# Mutating an antibody Fv against an HTH dtxR-type protein

The target is an HTH dtxR-type domain-containing protein from Bacillota.

Target sequence: MLGISFSDKLMNISLTFFILLGGMNMATNESSENYLETILLLSRTLPVVRSVDVATELGFKKSSVSIAMKNLREKEYITVSDAGYISLTPAGKEVAEMIYERHELFTNWLISLGVDAKIAAEDACKMEHVISKESFDAIKKSILPLAN

Starting Fv, with VH and VL each numbered sequentially: VH: DVQLQESGPSLVKPSQTLSLTCSVTGDSDSDDIWSWIRKFPGNRLEYMGYVDDEGDTDYNPSLKSRISITRDTSKNQYYLDLNSVTTEDTATYYCANLPDDYWGQGTLVTVSA VL: DIVLTQSPATLSVTPGNSVSLSCRASQSVEDDLHWYQQKSHESPRLLIKFADQLMSGIPSRFSGSGSGTDFTLSINSVETEDFGMYFCQQVFSLPFTFGGGTKLEIK

A model of the two together, with the target as the first chain:
């Protein structure tokens, strides 16, 4: 083993693919779920998160990100301080963590089925936003009991 | 309480630049998005673009080469310049706050020789 | 550009009856859809933001529903002051396009 857990390695690969592929996919899919997940991930590595940090990460125009942040604030998924610092509300964090959990589960599952890690992460990104909670919970239940 | 009022010419000749001013009074939020929207004869609305509190802009691609939106924070005003107008630019022009809670009264601009 | 198609173009109704106005987007706009009323010689008035959030001062007979591509504005028990034009606007992606409008008129 490389000395990095399989989950940690997949998290780093997934973040890299999110950055590299986000501009291509995210240029056509500016979903609130993608924004909230990005804020969550950036908050783990940056002391503060600003709209310019989100725009850089996703490869989107600053103007598009600024509008999305205003919409998310008005829907009470985020707060923005007077200095422009973005924080997730409890509701925003719930969405972001749900999407992140889906991303990790699908990526790990696809890799365990023999899918290339890059393809697995890319396909996990496509799956995590379109699946219902009911279907995700059923898949999770099917996968996790087998980990004995 | 925020009020917006458009001002500028009501008649512009083809090929000239249409220039309008939006004057903002009252207590405005520093993170506001200041938009221009126009209504054509026949009740079609078109979002033209905006300027934000930092002076950054984004424009409707259909107008991209002809439009400029700018801001003077010291006067609490923002401006629309639309170059090379034709009769198809005849419309009522509105300035508005995003998410468009506050609208000016609108100003009819006719483009005619 | 995201195209918003409103239907019907004209809706004739007797006061006291209820109506529904449709707005369909060419691609998902999530819940980033606003509804406006515009009466003759007036500026648009925001009724509902983010698909279903009724603005302060708007009568409770107005409501909004939908997400993704299909949205509905409902007016329960239409009153005479409700006649005019109704527009939807998406605020998901620039340019923030409007629908073609529905004219609500007395039957």
């Amino acid at each position: 083993m490389l000395g990095i857990s399989f989950s940690d390695k997949l998290m780093n690969i997934s973040l890299t693919f999110f950055i590299l592929l986000g501009g291509m996919n995210m240029a056509t899919n500016e979903s609130s779920e993608n924004y909230l997940e990005t804020i969550l991930l950036l908050s783990r590595t940056l002391p503060v998160v600003r709209s310019v940090d989100v725009a850089t990460e996703l490869g989107f125009k600053k103007s598009s990100v600024s509008i999305a942040m205003k919409n998310l604030r008005e829907k009470e998924y985020i707060t923005v301080s007077d200095a422009g610092y973005i924080s997730l509300t409890p509701a925003g964090k719930e969405v972001a963590e749900m999407i992140y959990e889906r991303h990790e589960l699908f990526t790990n599952w696809l890799i365990s089925l023999g899918v290339d890690a890059k393809i697995a992460a890319e396909d996990a990104c496509k799956m995590e936003h379109v699946i219902s909670k009911e279907s995700f919970d059923a898949i999770k239940k099917s996968i996790l009991p087998l980990a004995n | 309480d925020v009020q917006l009022q458009e001002s500028g010419p009501s008649l512009v000749k083809p090929s000239q630049t249409l220039s309008l001013t939006c004057s903002v009074t009252g207590d405005s939020d520093s993170d506001d998005i200041w938009s221009w929207i126009r209504k054509f004869p026949g009740n079609r609305l078109e979002y033209m673009g905006y300027v934000d509190d930092e002076g950054d802009t984004d424009y409707n691609p259909s107008l991209k080469s002809r439009i400029s939106i700018t801001r003077d924070t010291s006067k609490n005003q923002y401006y629309l310049d639309l170059n090379s107008v034709t009769t198809e630019d005849t419309a009522t022009y509105y300035c508005a706050n995003l998410p468009d809670d506050y609208w000016g009264q609108g100003t009819l601009v006719t483009v005619s020789a | 550009d995201i195209v918003l198609t409103q239907s019907p173009a004209t809706l004739s109704v007797t006061p006291g009856n209820s109506v529904s106005l449709s707005c369909r987007a060419s691609q998902s706009v999530e819940d980033d859809l606003h509804w406006y009323q515009q009466k003759s010689h007036e500026s648009p008035r925001l009724l509902i933001k983010f698909a279903d959030q009724l603005m302060s001062g708007i009568p409770s007979r107005f409501s909004g529903s939908g997400s993704g591509t299909d949205f509905t504005l409902s007016i329960n028990s239409v009153e005479t002051e409700d006649f005019g034009m109704y527009f939807c606007q998406q605020v998901f992606s620039l340019p923030f396009t409007f629908g073609g409008g529905t004219k609500l008129e007395i039957k």

All structures and binding changes described here are computed predictions, not experimental observations.

1. The first candidate carries VH I33Q, in CDR-H1, where the isoleucine packs against target I67. The predicted effect is strongly negative, and the starting design is kept. The mutant cannot be placed on the target with confidence. A likely reason is that a polar amide is a poor partner for the hydrocarbon side chain of target I67.

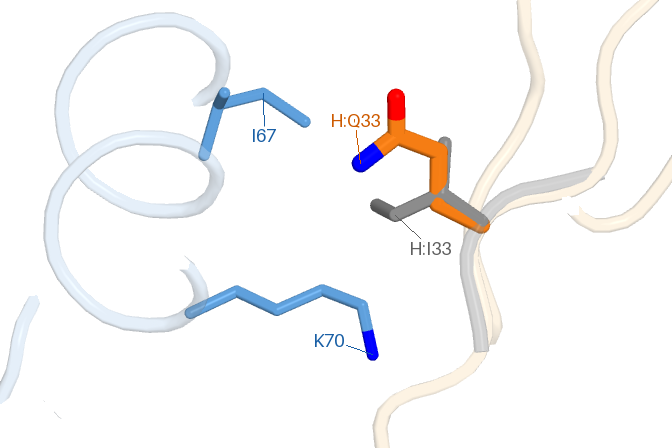
VH I33Q overlaid on the earlier pose near target I67 and K70, with the old side chain gray, the new one orange and target residues blue. In every panel, a dashed line is a polar contact in that particular model; a bond that most other predictions lack is treated as absent in the text.

2. VL D32Y/F92W changes an aspartate in CDR-L1 that forms a salt bridge with target K75, and a phenylalanine in CDR-L3 that lies against target E30 and S31. Here the predicted effect is positive, and this candidate becomes the best design so far. VL Y32 packs against target I67, A68 and N71, while VL W92 rests on target S31. The Fv shifts: VH D100 gains a salt bridge with target K70, and VH D31 exchanges its bridge with target R73 for a backbone hydrogen bond to target S66. Covering the helix with a broad ring may be worth more than the lost charge pair, although the two mutations cannot be credited separately.

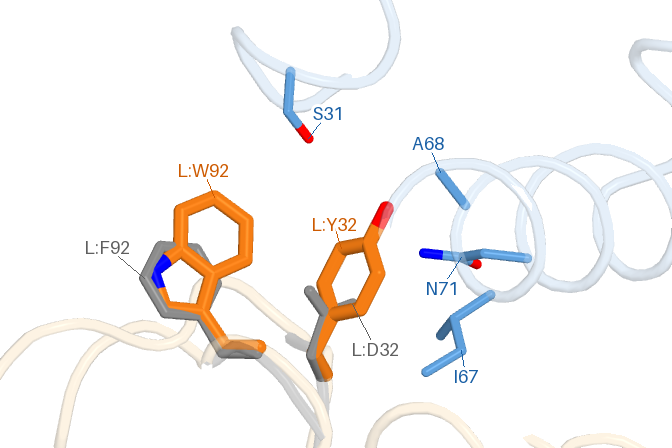
VL D32Y/F92W with target S31, I67, A68 and N71.

3. VL F50H alters a CDR-L2 ring that contacts target I67, K70, N71 and E74. The predicted effect is strongly negative, so the phenylalanine stays. No reliable pose emerges. Histidine is also aromatic, but it is smaller and more polar, and probably covers target I67 and the hydrocarbon stem of target K70 less well.

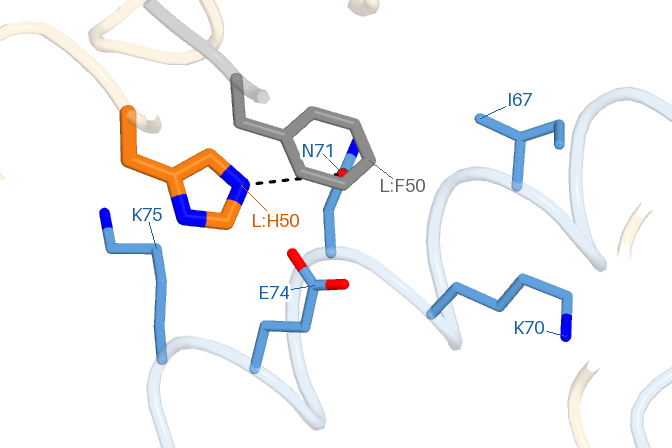
VL F50H with target I67, K70, N71, E74 and K75.

4. In VH S30V/I33F, both mutations fall in CDR-H1. The serine has no consistent contact, and the isoleucine now lies against target S63. The pair has a positive predicted effect and is carried forward. VH F33 spreads across target K62, S63 and S66, VH V30 only grazes target D82 and G84, and VH D52 gains a salt bridge with target K62. The contacts suggest that the larger ring is the main contributor, but the valine may also play a part.

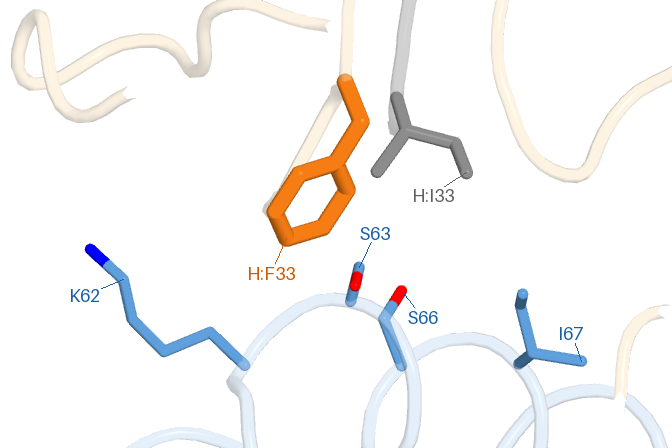
VH I33F with target K62, S63, S66 and I67.

5. VH F33M combined with VL Y32L replaces two rings, the first on target K62, S63 and S66, the second on target I67, A68 and N71. The predicted effect is negative, and candidate 4 remains the best design so far. VH M33 touches target S63 and I67, while VL L32 keeps only target N71. Both replacements are hydrophobic, so the broad, flat shape of a ring probably matters at one or both sites.

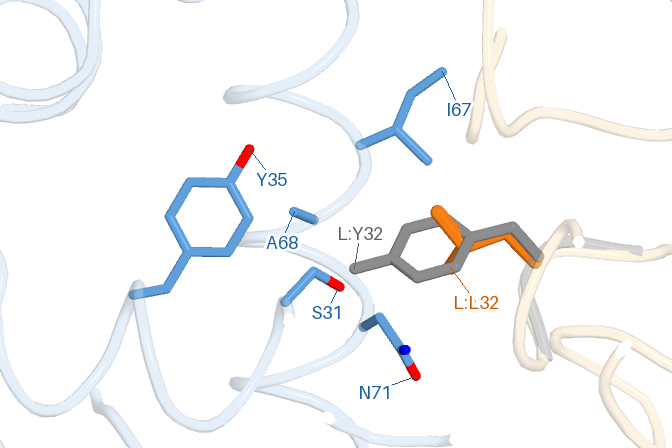
VL Y32L with target S31, Y35, I67, A68 and N71.

6. VL Y32N changes only the tyrosine that covers target I67, A68 and N71. This mutation is dropped, as its predicted effect is negative. The asparagine forms a hydrogen bond with target K75, and the pose moves, taking VH F33 off target K62 and S63 and bringing VH D100 near the like-charged target E74. One hydrogen bond apparently cannot replace the ring's packing.

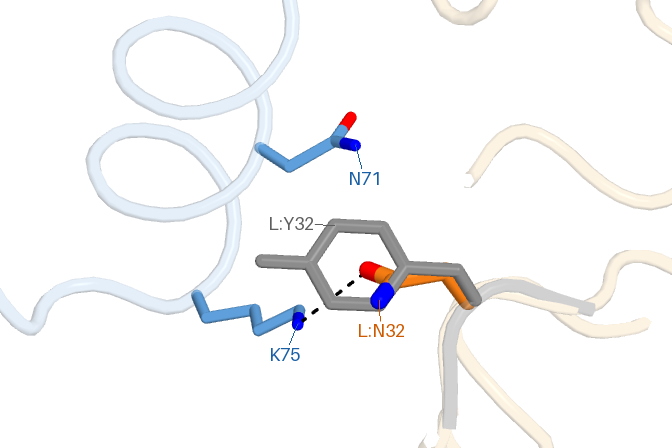
VL Y32N with target N71 and K75.

7. The next candidate pairs VH P99L, in CDR-H3, with VL F50V. Both original residues contact target I67 and K70, and the phenylalanine also meets target N71. A strongly negative predicted effect leaves the best design so far unchanged. In a shifted pose, VH L99 retains only target K70 and VL V50 lies against target K75. Neither reaches target I67, which may explain the loss, though their separate shares are unknown.

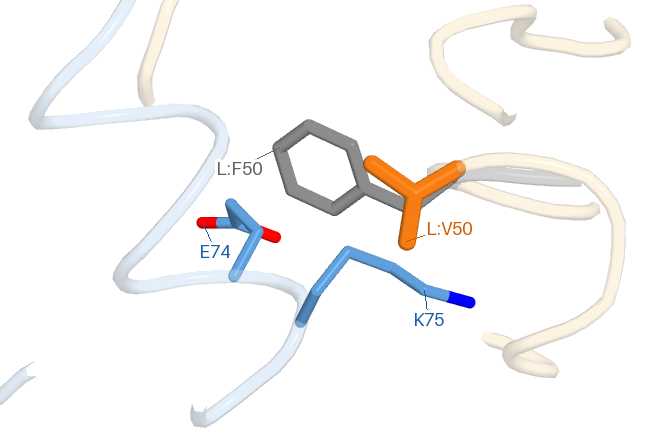
VL F50V with target E74 and K75.

8. VH D52E/D58Y changes two CDR-H2 aspartates that form salt bridges with target K62 and K61, respectively. The predicted effect is strongly negative, and both aspartates are kept. The two bridges disappear as the Fv moves, leaving VH E52 only brushing target S66 and VH Y58 only brushing target S63. Tyrosine removes a charge, while glutamate keeps the charge but holds it one carbon farther out. Either change could upset the pairing with these lysines.

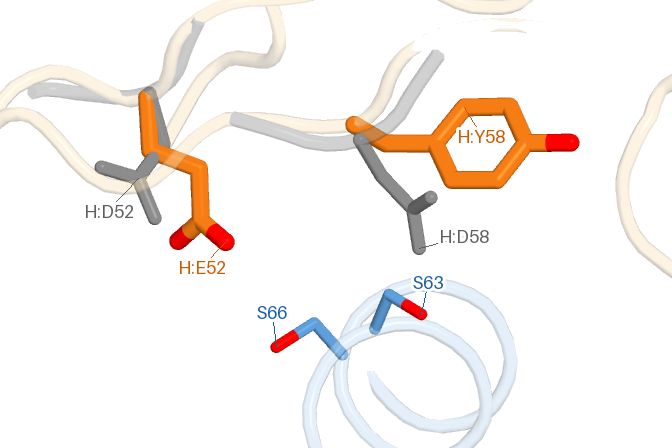
VH D52E/D58Y with target S63 and S66.

9. VH P99E is combined with VL Q53Y. The proline packs against target I67 and K70, and the glutamine has only a marginal contact with target E74. For this pair the predicted effect is strongly negative, and neither mutation is retained. VH E99 forms salt bridges with target K70 and R73, but loses target I67 and sits close to the negative charge of target E74. VL Y53 makes no lasting contact. Repulsion and lost packing may outweigh the new bridges, although a cost from the tyrosine cannot be excluded.

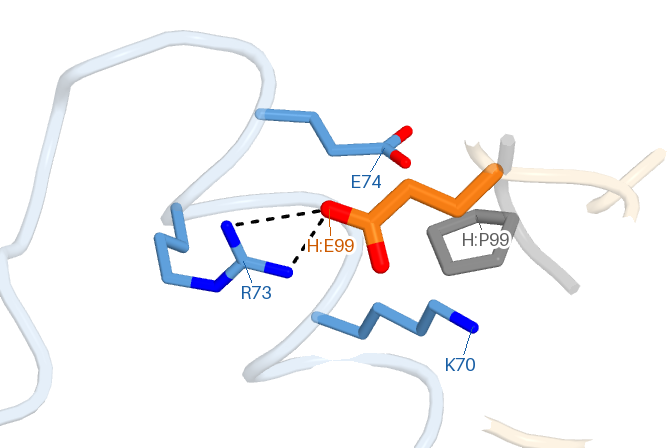
VH P99E with target K70, R73 and E74.

10. VH D52E together with VL D31N alters the aspartate paired with target K62 and a CDR-L1 aspartate that makes a hydrogen bond to target N71 and a salt bridge to target K75. The predicted effect is strongly negative, so candidate 4 stands. The complex has no dependable pose from which to read contacts. Both substitutions look conservative, yet one moves a charge and the other removes one, plausibly disturbing two lysine pairings at once.

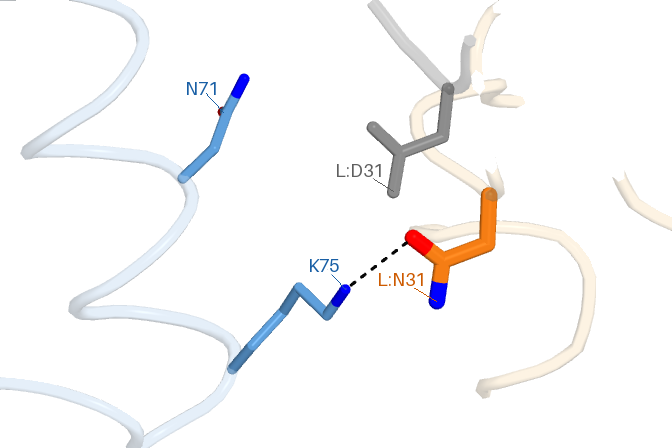
VL D31N with target N71 and K75.

11. VH V30R with VL E30K introduces two positive charges. The valine lightly touches target D82 and G84, while the glutamate packs against target N29 and S31 and hydrogen bonds to both the backbone and side chain of the latter. The candidate is set aside with a strongly negative predicted effect. VH R30 only skims target G84, forming no bridge with target D82, and VL K30 hardly touches target N29 and S31. Lysine cannot accept hydrogen bonds as a carboxylate does, and extra positive charge probably suits this lysine-rich site poorly.

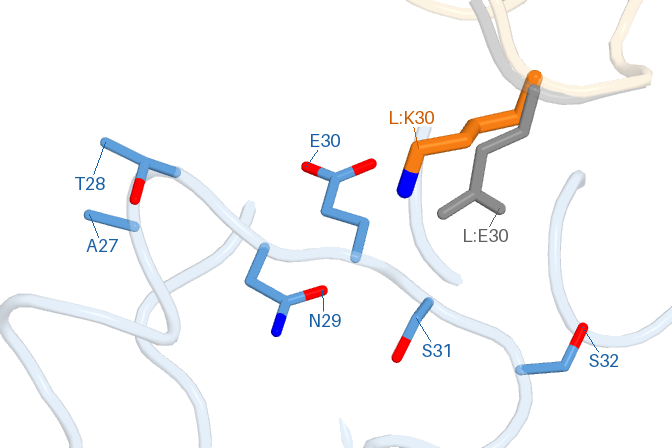
VL E30K with target A27, T28, N29, E30, S31 and S32.

12. VL D31P replaces the aspartate that engages target N71 and K75. Its predicted effect is strongly negative, and the aspartate is retained. Proline makes only faint contact with target S31, N71 and K75. Its neighbors also change: VL E30 loses its hydrogen bonds to target S31, and VL Y32 moves from target N71 toward target S31. Besides removing the charge, proline probably distorts CDR-L1 by constraining its backbone.

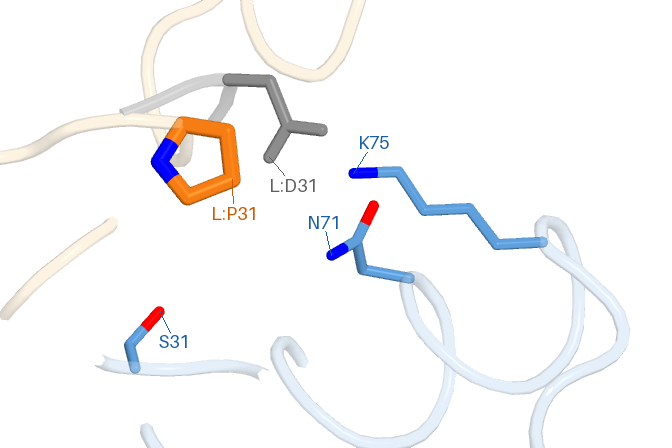
VL D31P with target S31, N71 and K75.

13. VH P99Q is a single mutation of the proline lying against target I67 and K70. The predicted effect is essentially neutral, and candidate 4 remains the best design so far. Glutamine keeps both contacts. The proline ring therefore seems dispensable, provided that its replacement preserves this packing, which neither leucine nor glutamate did in the double mutants.

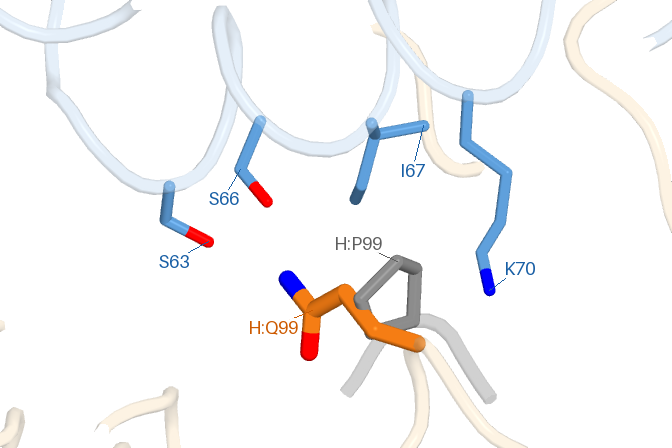
VH P99Q with target S63, S66, I67 and K70.

14. VL D31A trims the partner of target N71 and K75 to a methyl group. The predicted effect is negative, so the mutation is not kept. Alanine has no persistent contact with the target, which suggests that the aspartate's hydrogen bond and salt bridge are useful in themselves. The penalty is smaller than for proline, consistent with proline also disturbing the loop.

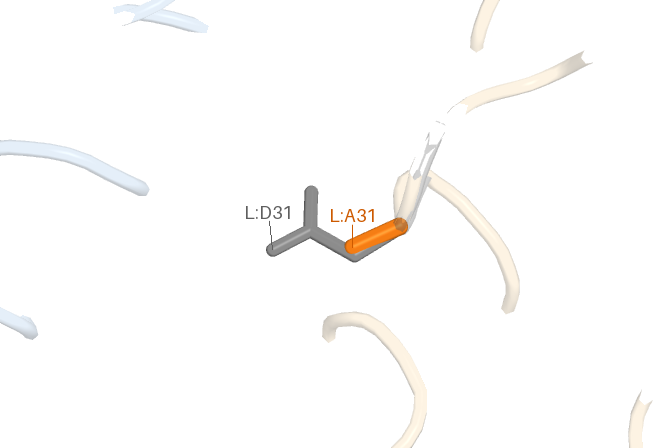
VL D31A, with no target residue close enough to be drawn.

15. VH D32Q changes a CDR-H1 aspartate that makes no regular contact with the target. The predicted effect is positive, making this the best design so far. The glutamine makes no regular contact either, and the one new feature, VL K49 approaching target K70, would ordinarily be repulsive. The contacts do not explain the gain.

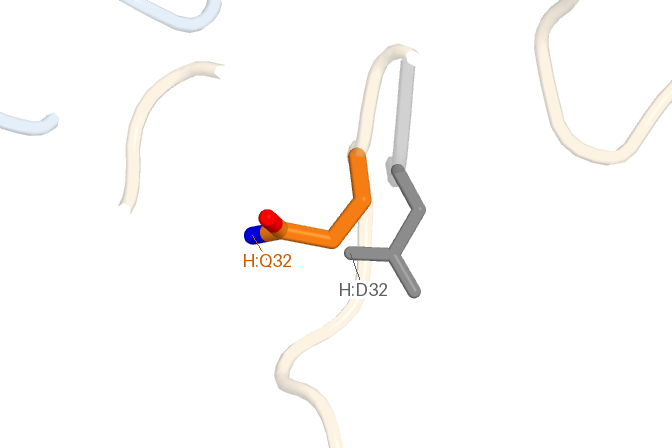
VH D32Q, with no target residue close enough to be drawn.

16. VH D52Q puts a neutral amide in place of the carboxylate paired with target K62. The predicted effect is strongly negative, and candidate 15 is kept. The glutamine only grazes target S66. As the pose shifts, VH F33 slides from target K62 and S63 to target I67 and K70, and VH Y50 loses a hydrogen bond to target S63. A similar slide accompanies glutamate in candidate 8, suggesting that the aspartate's short reach, along with its charge, holds VH in position.

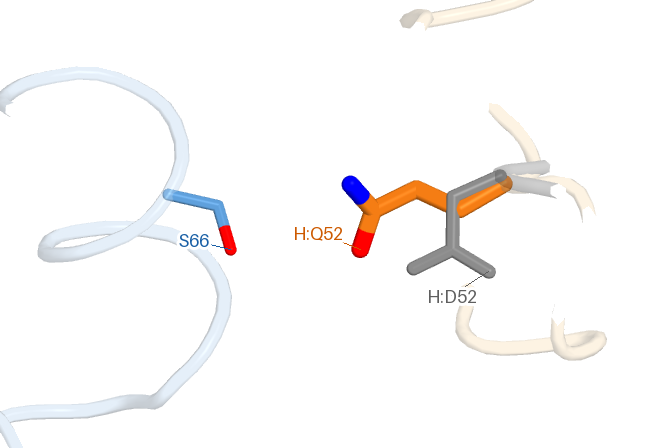
VH D52Q with target S66.

The best design overall is candidate 15, which carries VH S30V/D32Q/I33F and VL D32Y/F92W. It has a confidently modelled interface, and its predicted binding is much better than that of the starting design.

Final sequences: VH: DVQLQESGPSLVKPSQTLSLTCSVTGDSDVDQFWSWIRKFPGNRLEYMGYVDDEGDTDYNPSLKSRISITRDTSKNQYYLDLNSVTTEDTATYYCANLPDDYWGQGTLVTVSA VL: DIVLTQSPATLSVTPGNSVSLSCRASQSVEDYLHWYQQKSHESPRLLIKFADQLMSGIPSRFSGSGSGTDFTLSINSVETEDFGMYFCQQVWSLPFTFGGGTKLEIK

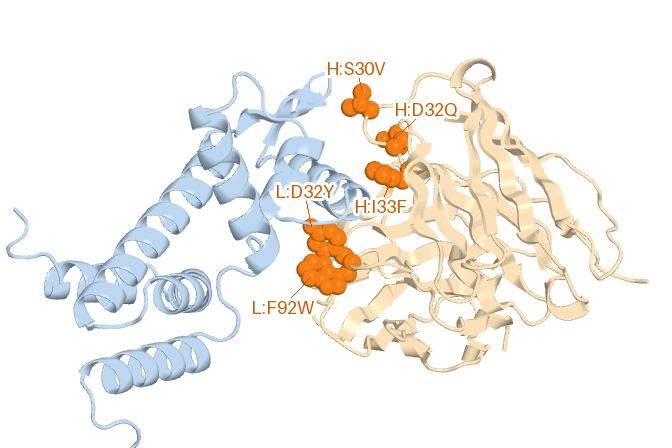
The final complex, with the target pale blue, the Fv pale orange and side chains that differ from the start shown as orange spheres.

Against this target, the predictions favor aromatic packing along the helix from target K62 to N71. VL Y32 and F50 cover target I67 and N71, VL V91 and F96 add further contact with target I67, and VH F33 covers target K62, S63 and S66. VH position 99 accepts proline or glutamine, both of which reach target I67 and K70.

Around this center, the predictions favor carboxylates facing the target's basic residues. VH D52, E54 and D56 surround target K62, VH D58 pairs with target K61, VH D100 with target K70, VH D29 with target R73, and VL D31 with target K75. At the edge, VL E30 hydrogen bonds to target S31, against which VL W92 also packs. VH position 32, which has no steady contact, does better with glutamine than aspartate.

The predictions disfavor smaller or more polar replacements for the central rings, a longer side chain at VH 52, and loss of the aspartate at VL 31, especially to proline. Positive charges at VH 30 and VL 30, and an acid at VH 99 beside target E74, also appear best avoided, although the evidence for these comes only from double mutants.